# Side-chain swaps in an antibody Fv against a Paraglaciecola toxin

The target was a toxin from Paraglaciecola sp. MB-3u-78: MKYKLHQEAIEDLKEIGRYTLKHHGKNQRNIYLQGINKHFESLADMPLMGRPRNEIKEGYYSSEYKKHVIFYLIQENFIEVLGVLHETMLPERHL

The starting Fv, with heavy (HC) and light (LC) chains each numbered sequentially: VH: EVQLVQSGAEVKEPGSSVKVSCKASGGILKLRAFSWVRQAPGQGLEWMGVISLLARTINYAQKFQGRVTITADESTTTVYMELSSLRSDDTALYYCARLEVVPIDEDSYVAWLSPWGQGTLVTVSS VL: AIRMTQSPSSLSASVGDRVTITCRASQSIGYNLNWYQQKPGKAPKVLIYGADVLQSGVPSRFSGSGSGTDFTLTISRLQPEDFATYYCQQSTITSSSFGGGTKVEIK

Predicted starting complex, target first:
């Protein structure tokens, strides 16, 4: 199964990359972004490994990679990545 | 990509309320956060509050606590700010802006406002 | 609430000048400091976020520095389009405050 990125997720990755490049250098940015992309591939292969998030919106799933939380939808033949957010934005961090 | 379009200018009487809308297009409202910022004529920027739709939190600046209400409607992709008990010194441009957040390490992040709506002039007549 | 003290409140400069604007927080804010530019009749736009990260499309003559309580915005060679008002902002996901602004005027 494949994955597709919503435009918002593309923008999230660009900002993550820009900050990481500035503060950690090119090699660390590349390693971090490659790790996120490999995680997308894992989610596409096993879409139900993520956590259901129907309390946020019906059909939403999330999965953590380091301090990021990936939100996605499961479609018939692919997953759609909706955003790559920071864990502090999750509702459980604000109880 | 993401655009914030605000409702039109309003003229209000003292003691009334105003509700300004901010329609977000091209984005996923439920995963994002939005702030309201105002600017009185000839004055600086004044932060009013933030709604985080993902975190389900709302925070207000102390100055506006009790008078401001920030809400959102996912079905119309619109965020609202309502200011009650209006006074002449509430005359200002009211901006909405989206909160961007990027992690910087394991325990910290940076947050900033981009993009901004075009602003809504609210005039409180005396 | 964190108070942001921005200085100067205004300055006059010529095209080509190096301009420095400072911002001080009432308590340590780490790198949580942003710089915005606002031209008359326009919404603010972010120039620099996280103290020193230049936003996409912002000219390289803009730079930011500092951490903790003391921050600086520098314009290395002022251009005609840089005459504007500049604001610093501290921001978290739950709160924010702006400095008072610095109006940069043509000399």

All structures and outcomes here came from a structure prediction model, and none was tested experimentally.

## Design 1: HC L54P + A55M + T57L

In CDR-H2, HC Leu54 lay against target Ile56, Phe71, Met89 and Pro91. HC Ala55 shared a main-chain hydrogen bond with target Met89 and, like HC Thr57, touched target His94. Swapping all three decreased predicted affinity, so the start remained the running best.

The proline and methionine still met target Met89, but HC Leu57 found no stable partner and the main-chain bond disappeared. The loop may have been distorted, though no single swap could be blamed.

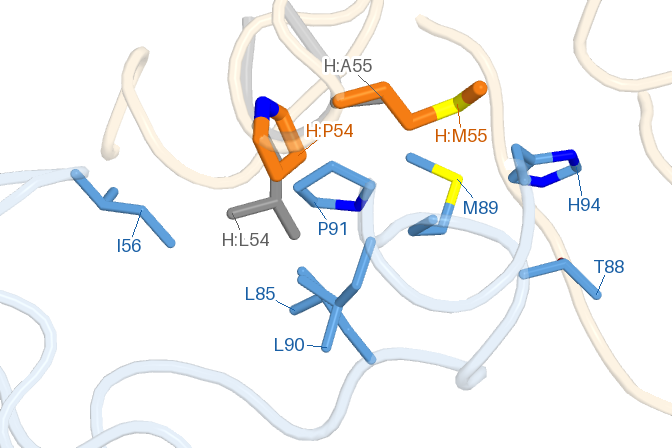
HC L54P and A55M, with old side chains gray and new ones orange, near target Leu85, Met89, Leu90 and His94 in blue. The close-ups each come from a single predicted structure, whose polar contacts are dashed; a bond that most other predictions lack is treated as absent in the text.

## Design 2: HC W112F

HC Trp112 in CDR-H3 rested on target Glu15. Phenylalanine gave a better predicted binder, which became the running best. It kept that contact, while the HC Ile28 backbone gained a hydrogen bond to target Glu8 and packing extended to target Leu90 and Lys67. Perhaps the smaller ring let the Fv settle closer.

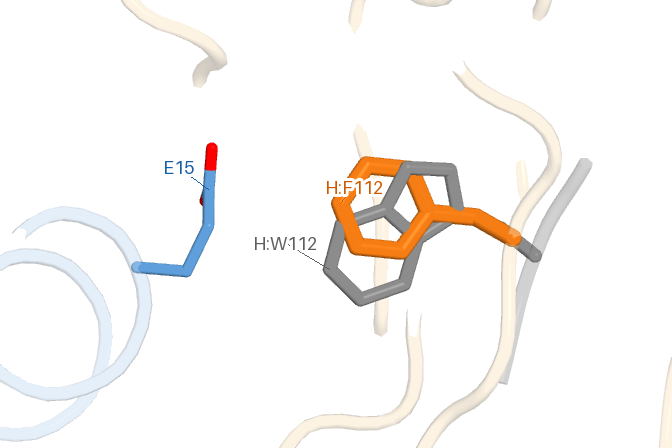
HC W112F beside target Glu15.

## Design 3: HC L54R

HC Leu54 now contacted target Ile56, Phe71, Met89, Leu90 and Pro91. With arginine, predicted affinity decreased sharply, and the swap was dropped. The model could no longer place the Fv reliably, probably because this greasy patch offered nothing to compensate a buried charge.

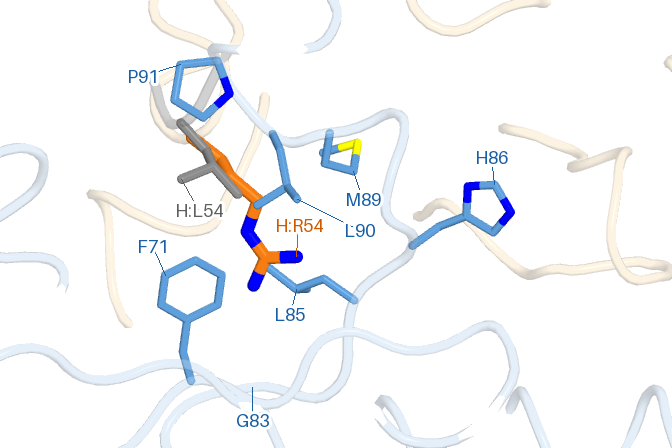
HC L54R superimposed on the earlier pose, near target Phe71, Met89, Leu90 and Pro91.

## Design 4: HC L31S

In CDR-H1, HC Leu31 nestled among target Tyr60, Phe71, Leu82 and Leu85. The serine version was a far poorer predicted binder, so leucine stayed. No dependable binding orientation emerged, suggesting that a small polar residue could not replace this hydrophobic anchor.

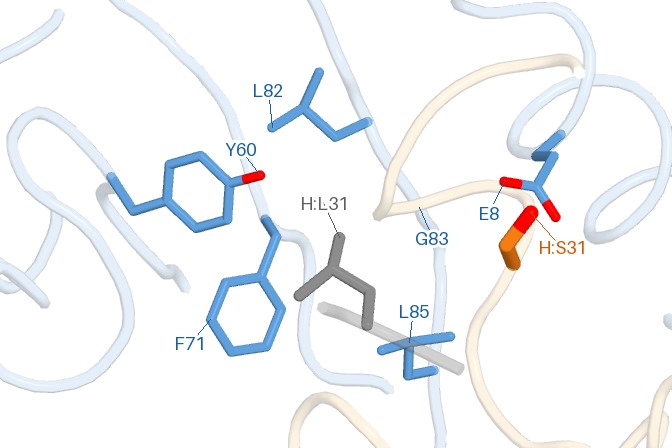
HC L31S superimposed on the earlier pose, among target Tyr60, Phe71, Leu82 and Leu85.

## Design 5: HC S108T

HC Ser108 in CDR-H3 hydrogen-bonded through its backbone to target His86. Threonine increased predicted affinity and was carried forward. That bond persisted, and HC Glu106 gained a salt bridge to target Lys67 and a backbone bond to target His86, while HC Asp105 left the lysine. The branched side chain may have subtly reshaped the loop.

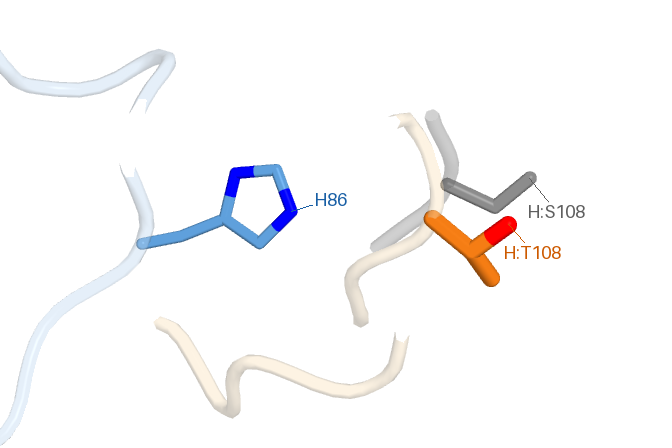
HC S108T beside target His86.

## Design 6: HC E106D

This swap shortened HC Glu106, newly engaged with target Lys67 and His86, by one methylene. A large decrease in predicted affinity followed, and glutamate was retained. Aspartate only grazed target Tyr19, His24 and Lys67, and the bond between HC Ala55 and target Met89 also went. With the charge unchanged, reach or loop geometry was the likely problem.

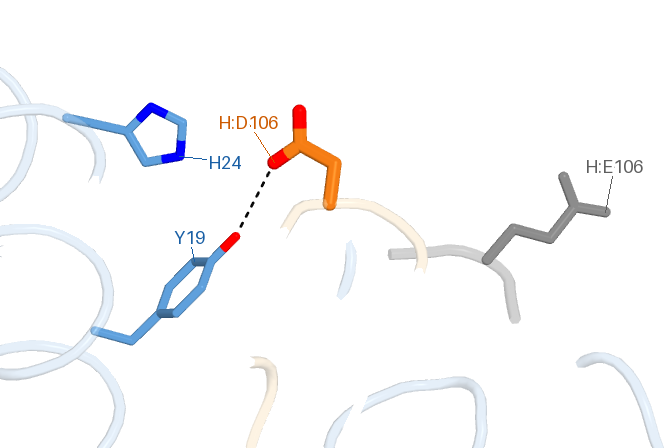
HC E106D near target Tyr19 and His24, with the old binder superimposed on the new pose.

## Design 7: HC A55R

HC Ala55 touched target His94 and paired its main chain with that of target Met89. Arginine made a poorer predicted binder, leaving the running best unchanged.

It preserved the pairing, bonded to the backbone of target Thr88 and lay along target Met89 and Leu90. However, HC Thr57 lost target His94, and HC Pro103 lost its bond to target His68 and its contact with target Leu85. Those losses may have outweighed the local gains.

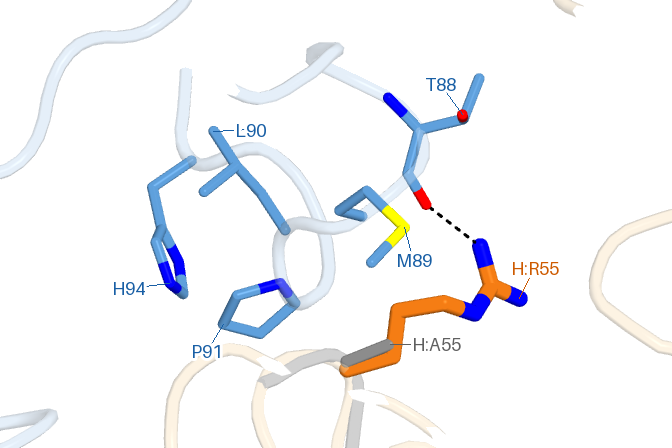
HC A55R near target Thr88, Met89, Leu90 and His94.

## Design 8: HC E100R

HC Glu100 in CDR-H3 leaned on target Glu15, close to the similarly negative target Asp12. Predicted affinity increased when the charge was reversed, giving a new running best. Arginine formed salt bridges with target Glu8, Asp12 and Glu15, plausibly turning repulsion from this acidic helix into attraction. LC Tyr49 and Gln55 gave up hydrogen bonds to target Glu15, and the tyrosine picked up target Arg18.

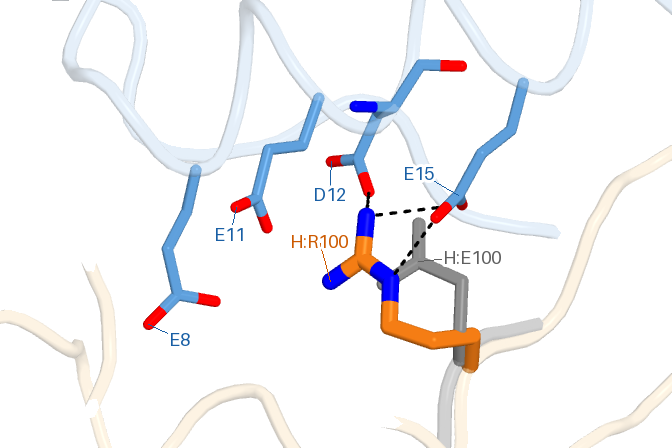
HC E100R facing target Glu8, Glu11, Asp12 and Glu15.

## Design 9: HC L54F

HC Leu54 still spanned the hydrophobic patch from target Ile56 to Pro91. Phenylalanine decreased predicted affinity and was not kept. The ring held most of the contacts, trading target Ile56 for Leu85, but the neighbouring bond from HC Ala55 to target Met89 broke. Shape therefore seemed to matter here as well as hydrophobicity.

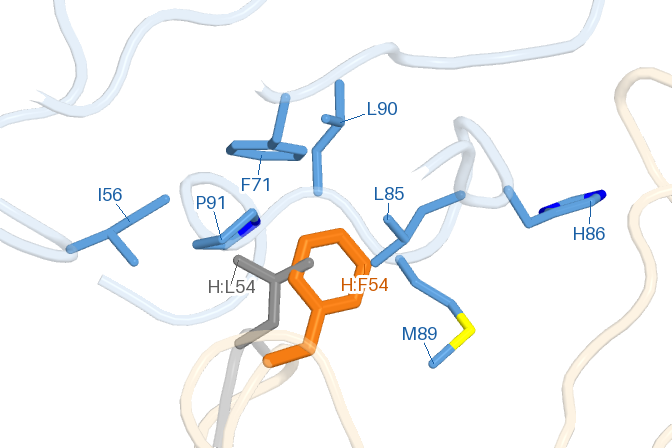
HC L54F among target Ile56, Phe71, Leu85, Met89 and Pro91.

## Design 10: HC Y109F

HC Tyr109 in CDR-H3 covered target His86 and Thr88. Removing its hydroxyl produced a much poorer predicted binder, so tyrosine remained. Phenylalanine touched only the threonine, LC Ile93 lost that same residue, and HC Ala55 lost its bond to target Met89. The hydroxyl had shown no hydrogen bond to the target, so the contacts did not fully explain its importance.

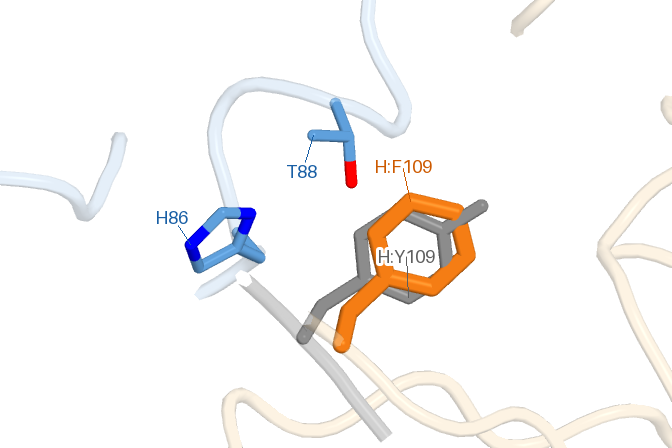
HC Y109F beside target His86 and Thr88.

## Design 11: HC R32K + R56S + R100K

HC Arg32 in CDR-H1 formed salt bridges with target Glu8 and Asp12, and HC Arg100 engaged both plus target Glu15. HC Arg56 in CDR-H2 bonded to the backbone of target Glu55. Together the swaps decreased predicted affinity steeply and were discarded.

HC Lys32 bridged only to target Glu8 and HC Lys100 only to target Glu15, while HC Ser56 made no lasting contact. Arginine's broad guanidinium probably spanned neighbouring carboxylates better than lysine could, although the swaps were not tested separately.

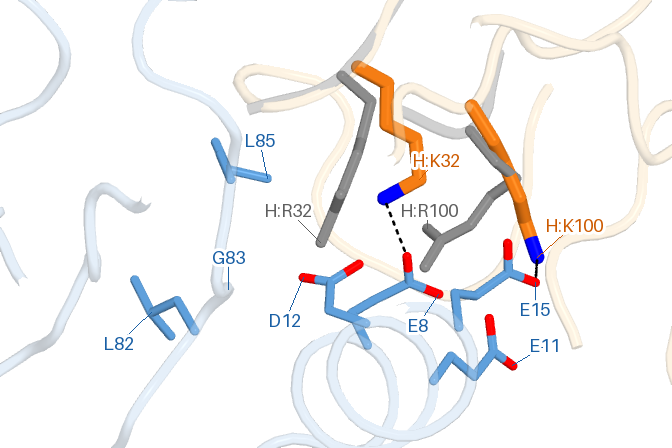
HC R32K and R100K near target Glu8, Asp12 and Glu15.

## Design 12: HC P103D

HC Pro103 in CDR-H3 fitted against target Ile16, His68 and His86. The aspartate design was a far poorer predicted binder and was set aside. The new residue bonded to target Tyr19 and His86 and touched target Lys67, but abandoned target Ile16 and His68. Polar contacts apparently could not make up for proline's nonpolar fit and rigidity.

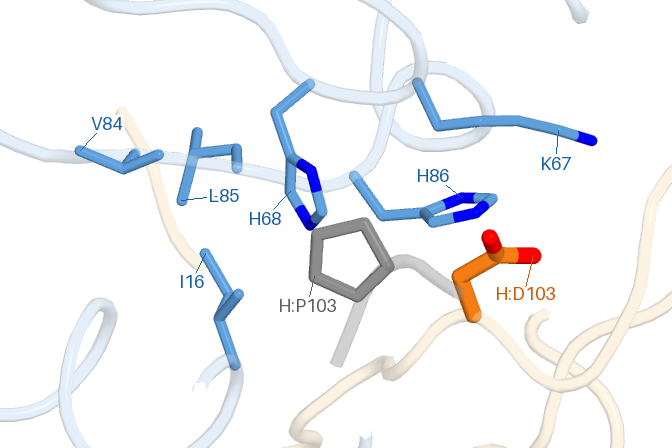
HC P103D among target Ile16, Lys67, His68 and His86.

## Design 13: HC A55R + T108S + V110I

HC Ala55 still met target Met89 and His94, while in CDR-H3, HC Thr108 now only brushed target His86 and HC Val110 scarcely reached target Tyr19. The combination increased predicted affinity and became the running best.

HC Arg55 kept the main-chain bond to target Met89 and added a bond to the target Thr88 backbone. HC Ile110 settled onto target Tyr19, and the backbones of HC Ser108 and Ile104 bonded to target His86 and His68, respectively. Isoleucine's extra reach was a tempting explanation, since A55R alone had hurt and T108S undid an earlier gain. But V110I was never isolated, and the background had since acquired E100R.

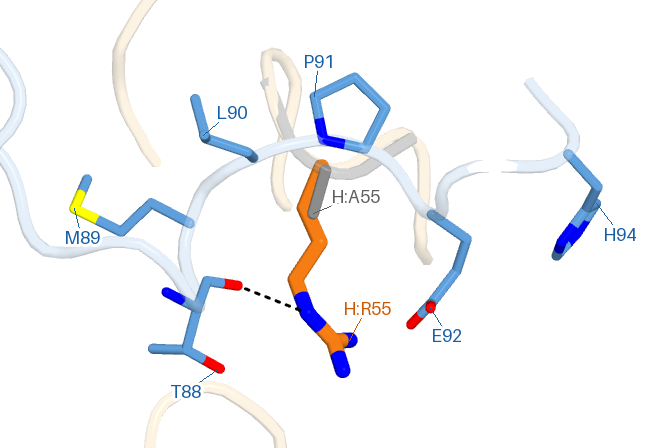
HC A55R near target Thr88, Met89 and His94.

## Design 14: HC R56H

HC Arg56 donated a hydrogen bond to the backbone of target Glu55. Predicted affinity was essentially unchanged with histidine, and the running best stood. The ring merely skimmed target Pro91, while HC Arg55 gained packing against target Thr88. Either the lost bond mattered little or the new contact offset it.

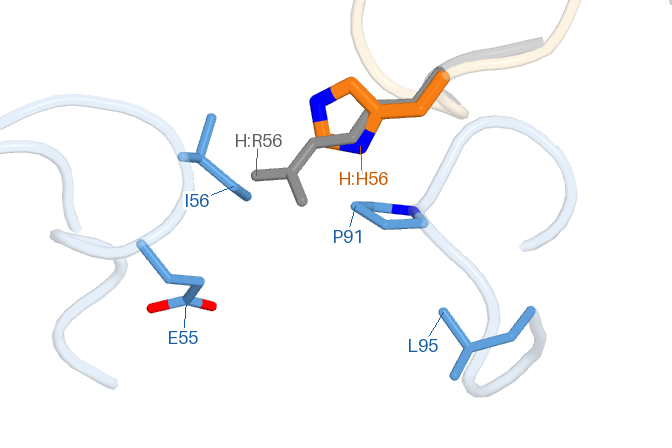
HC R56H near target Glu55 and Pro91.

## Design 15: HC R32F + R100S + E106D

Between them, HC Arg32 and Arg100 formed salt bridges with target Glu8, Glu11, Asp12 and Glu15, and the HC Glu106 backbone bonded to target His86. Replacing them gave a much poorer predicted binder, which was not kept.

HC Phe32 still touched target Glu8 but could not pair with its charge, and HC Ser100 and Asp106 made only glancing contacts. The missing salt bridges probably contributed, though E106D alone had already been very costly.

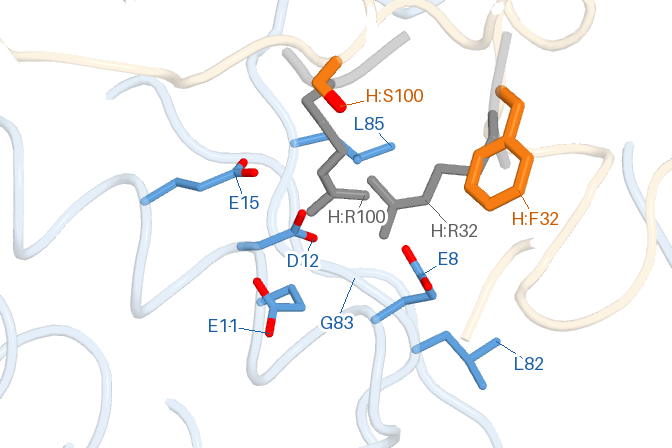
HC R32F and R100S near target Glu8, Glu11, Asp12 and Glu15.

## The overall best

Design 13 was a far better predicted binder than the start, with a confidently modelled interface. It carried HC A55R + E100R + V110I + W112F, with HC position 108 back at serine and the LC unchanged.

Its sequence: VH: EVQLVQSGAEVKEPGSSVKVSCKASGGILKLRAFSWVRQAPGQGLEWMGVISLLRRTINYAQKFQGRVTITADESTTTVYMELSSLRSDDTALYYCARLRVVPIDEDSYIAFLSPWGQGTLVTVSS VL: AIRMTQSPSSLSASVGDRVTITCRASQSIGYNLNWYQQKPGKAPKVLIYGADVLQSGVPSRFSGSGSGTDFTLTISRLQPEDFATYYCQQSTITSSSFGGGTKVEIK

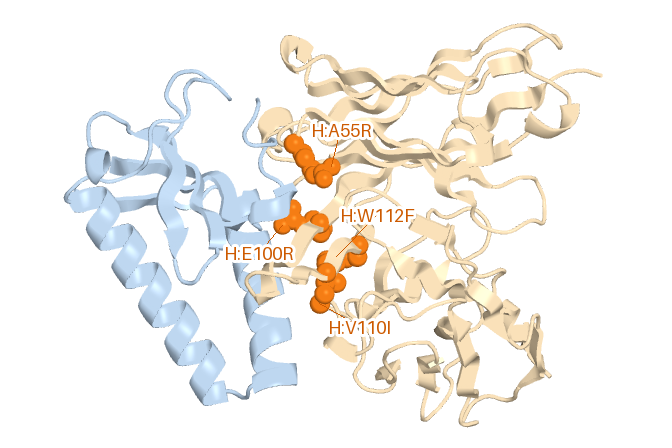
The final complex, with the target pale blue, the binder pale orange and side chains that differ from the start as orange spheres.

## What the predictions favored

The predictions favored leucines at HC 31 and 54, on the hydrophobic surface around target Phe71, and arginines at HC 32 and 100, facing the acidic helix from target Glu8 to Glu15. Around target His86, they preferred HC Pro103, Glu106 and Tyr109. Phenylalanine beat tryptophan at HC 112, whereas HC Arg55 and Ile110 were supported only in combination, and HC 56 tolerated histidine.

The swaps to avoid were those that put polar or charged groups in place of the hydrophobic anchors, enlarged HC Leu54, shortened HC Glu106 or removed the HC Tyr109 hydroxyl. An acid at HC 100 was also disfavored. Several poorer predicted binders lost the main-chain bond between HC 55 and target Met89, suggesting that even conservative swaps should be checked for their effect on it.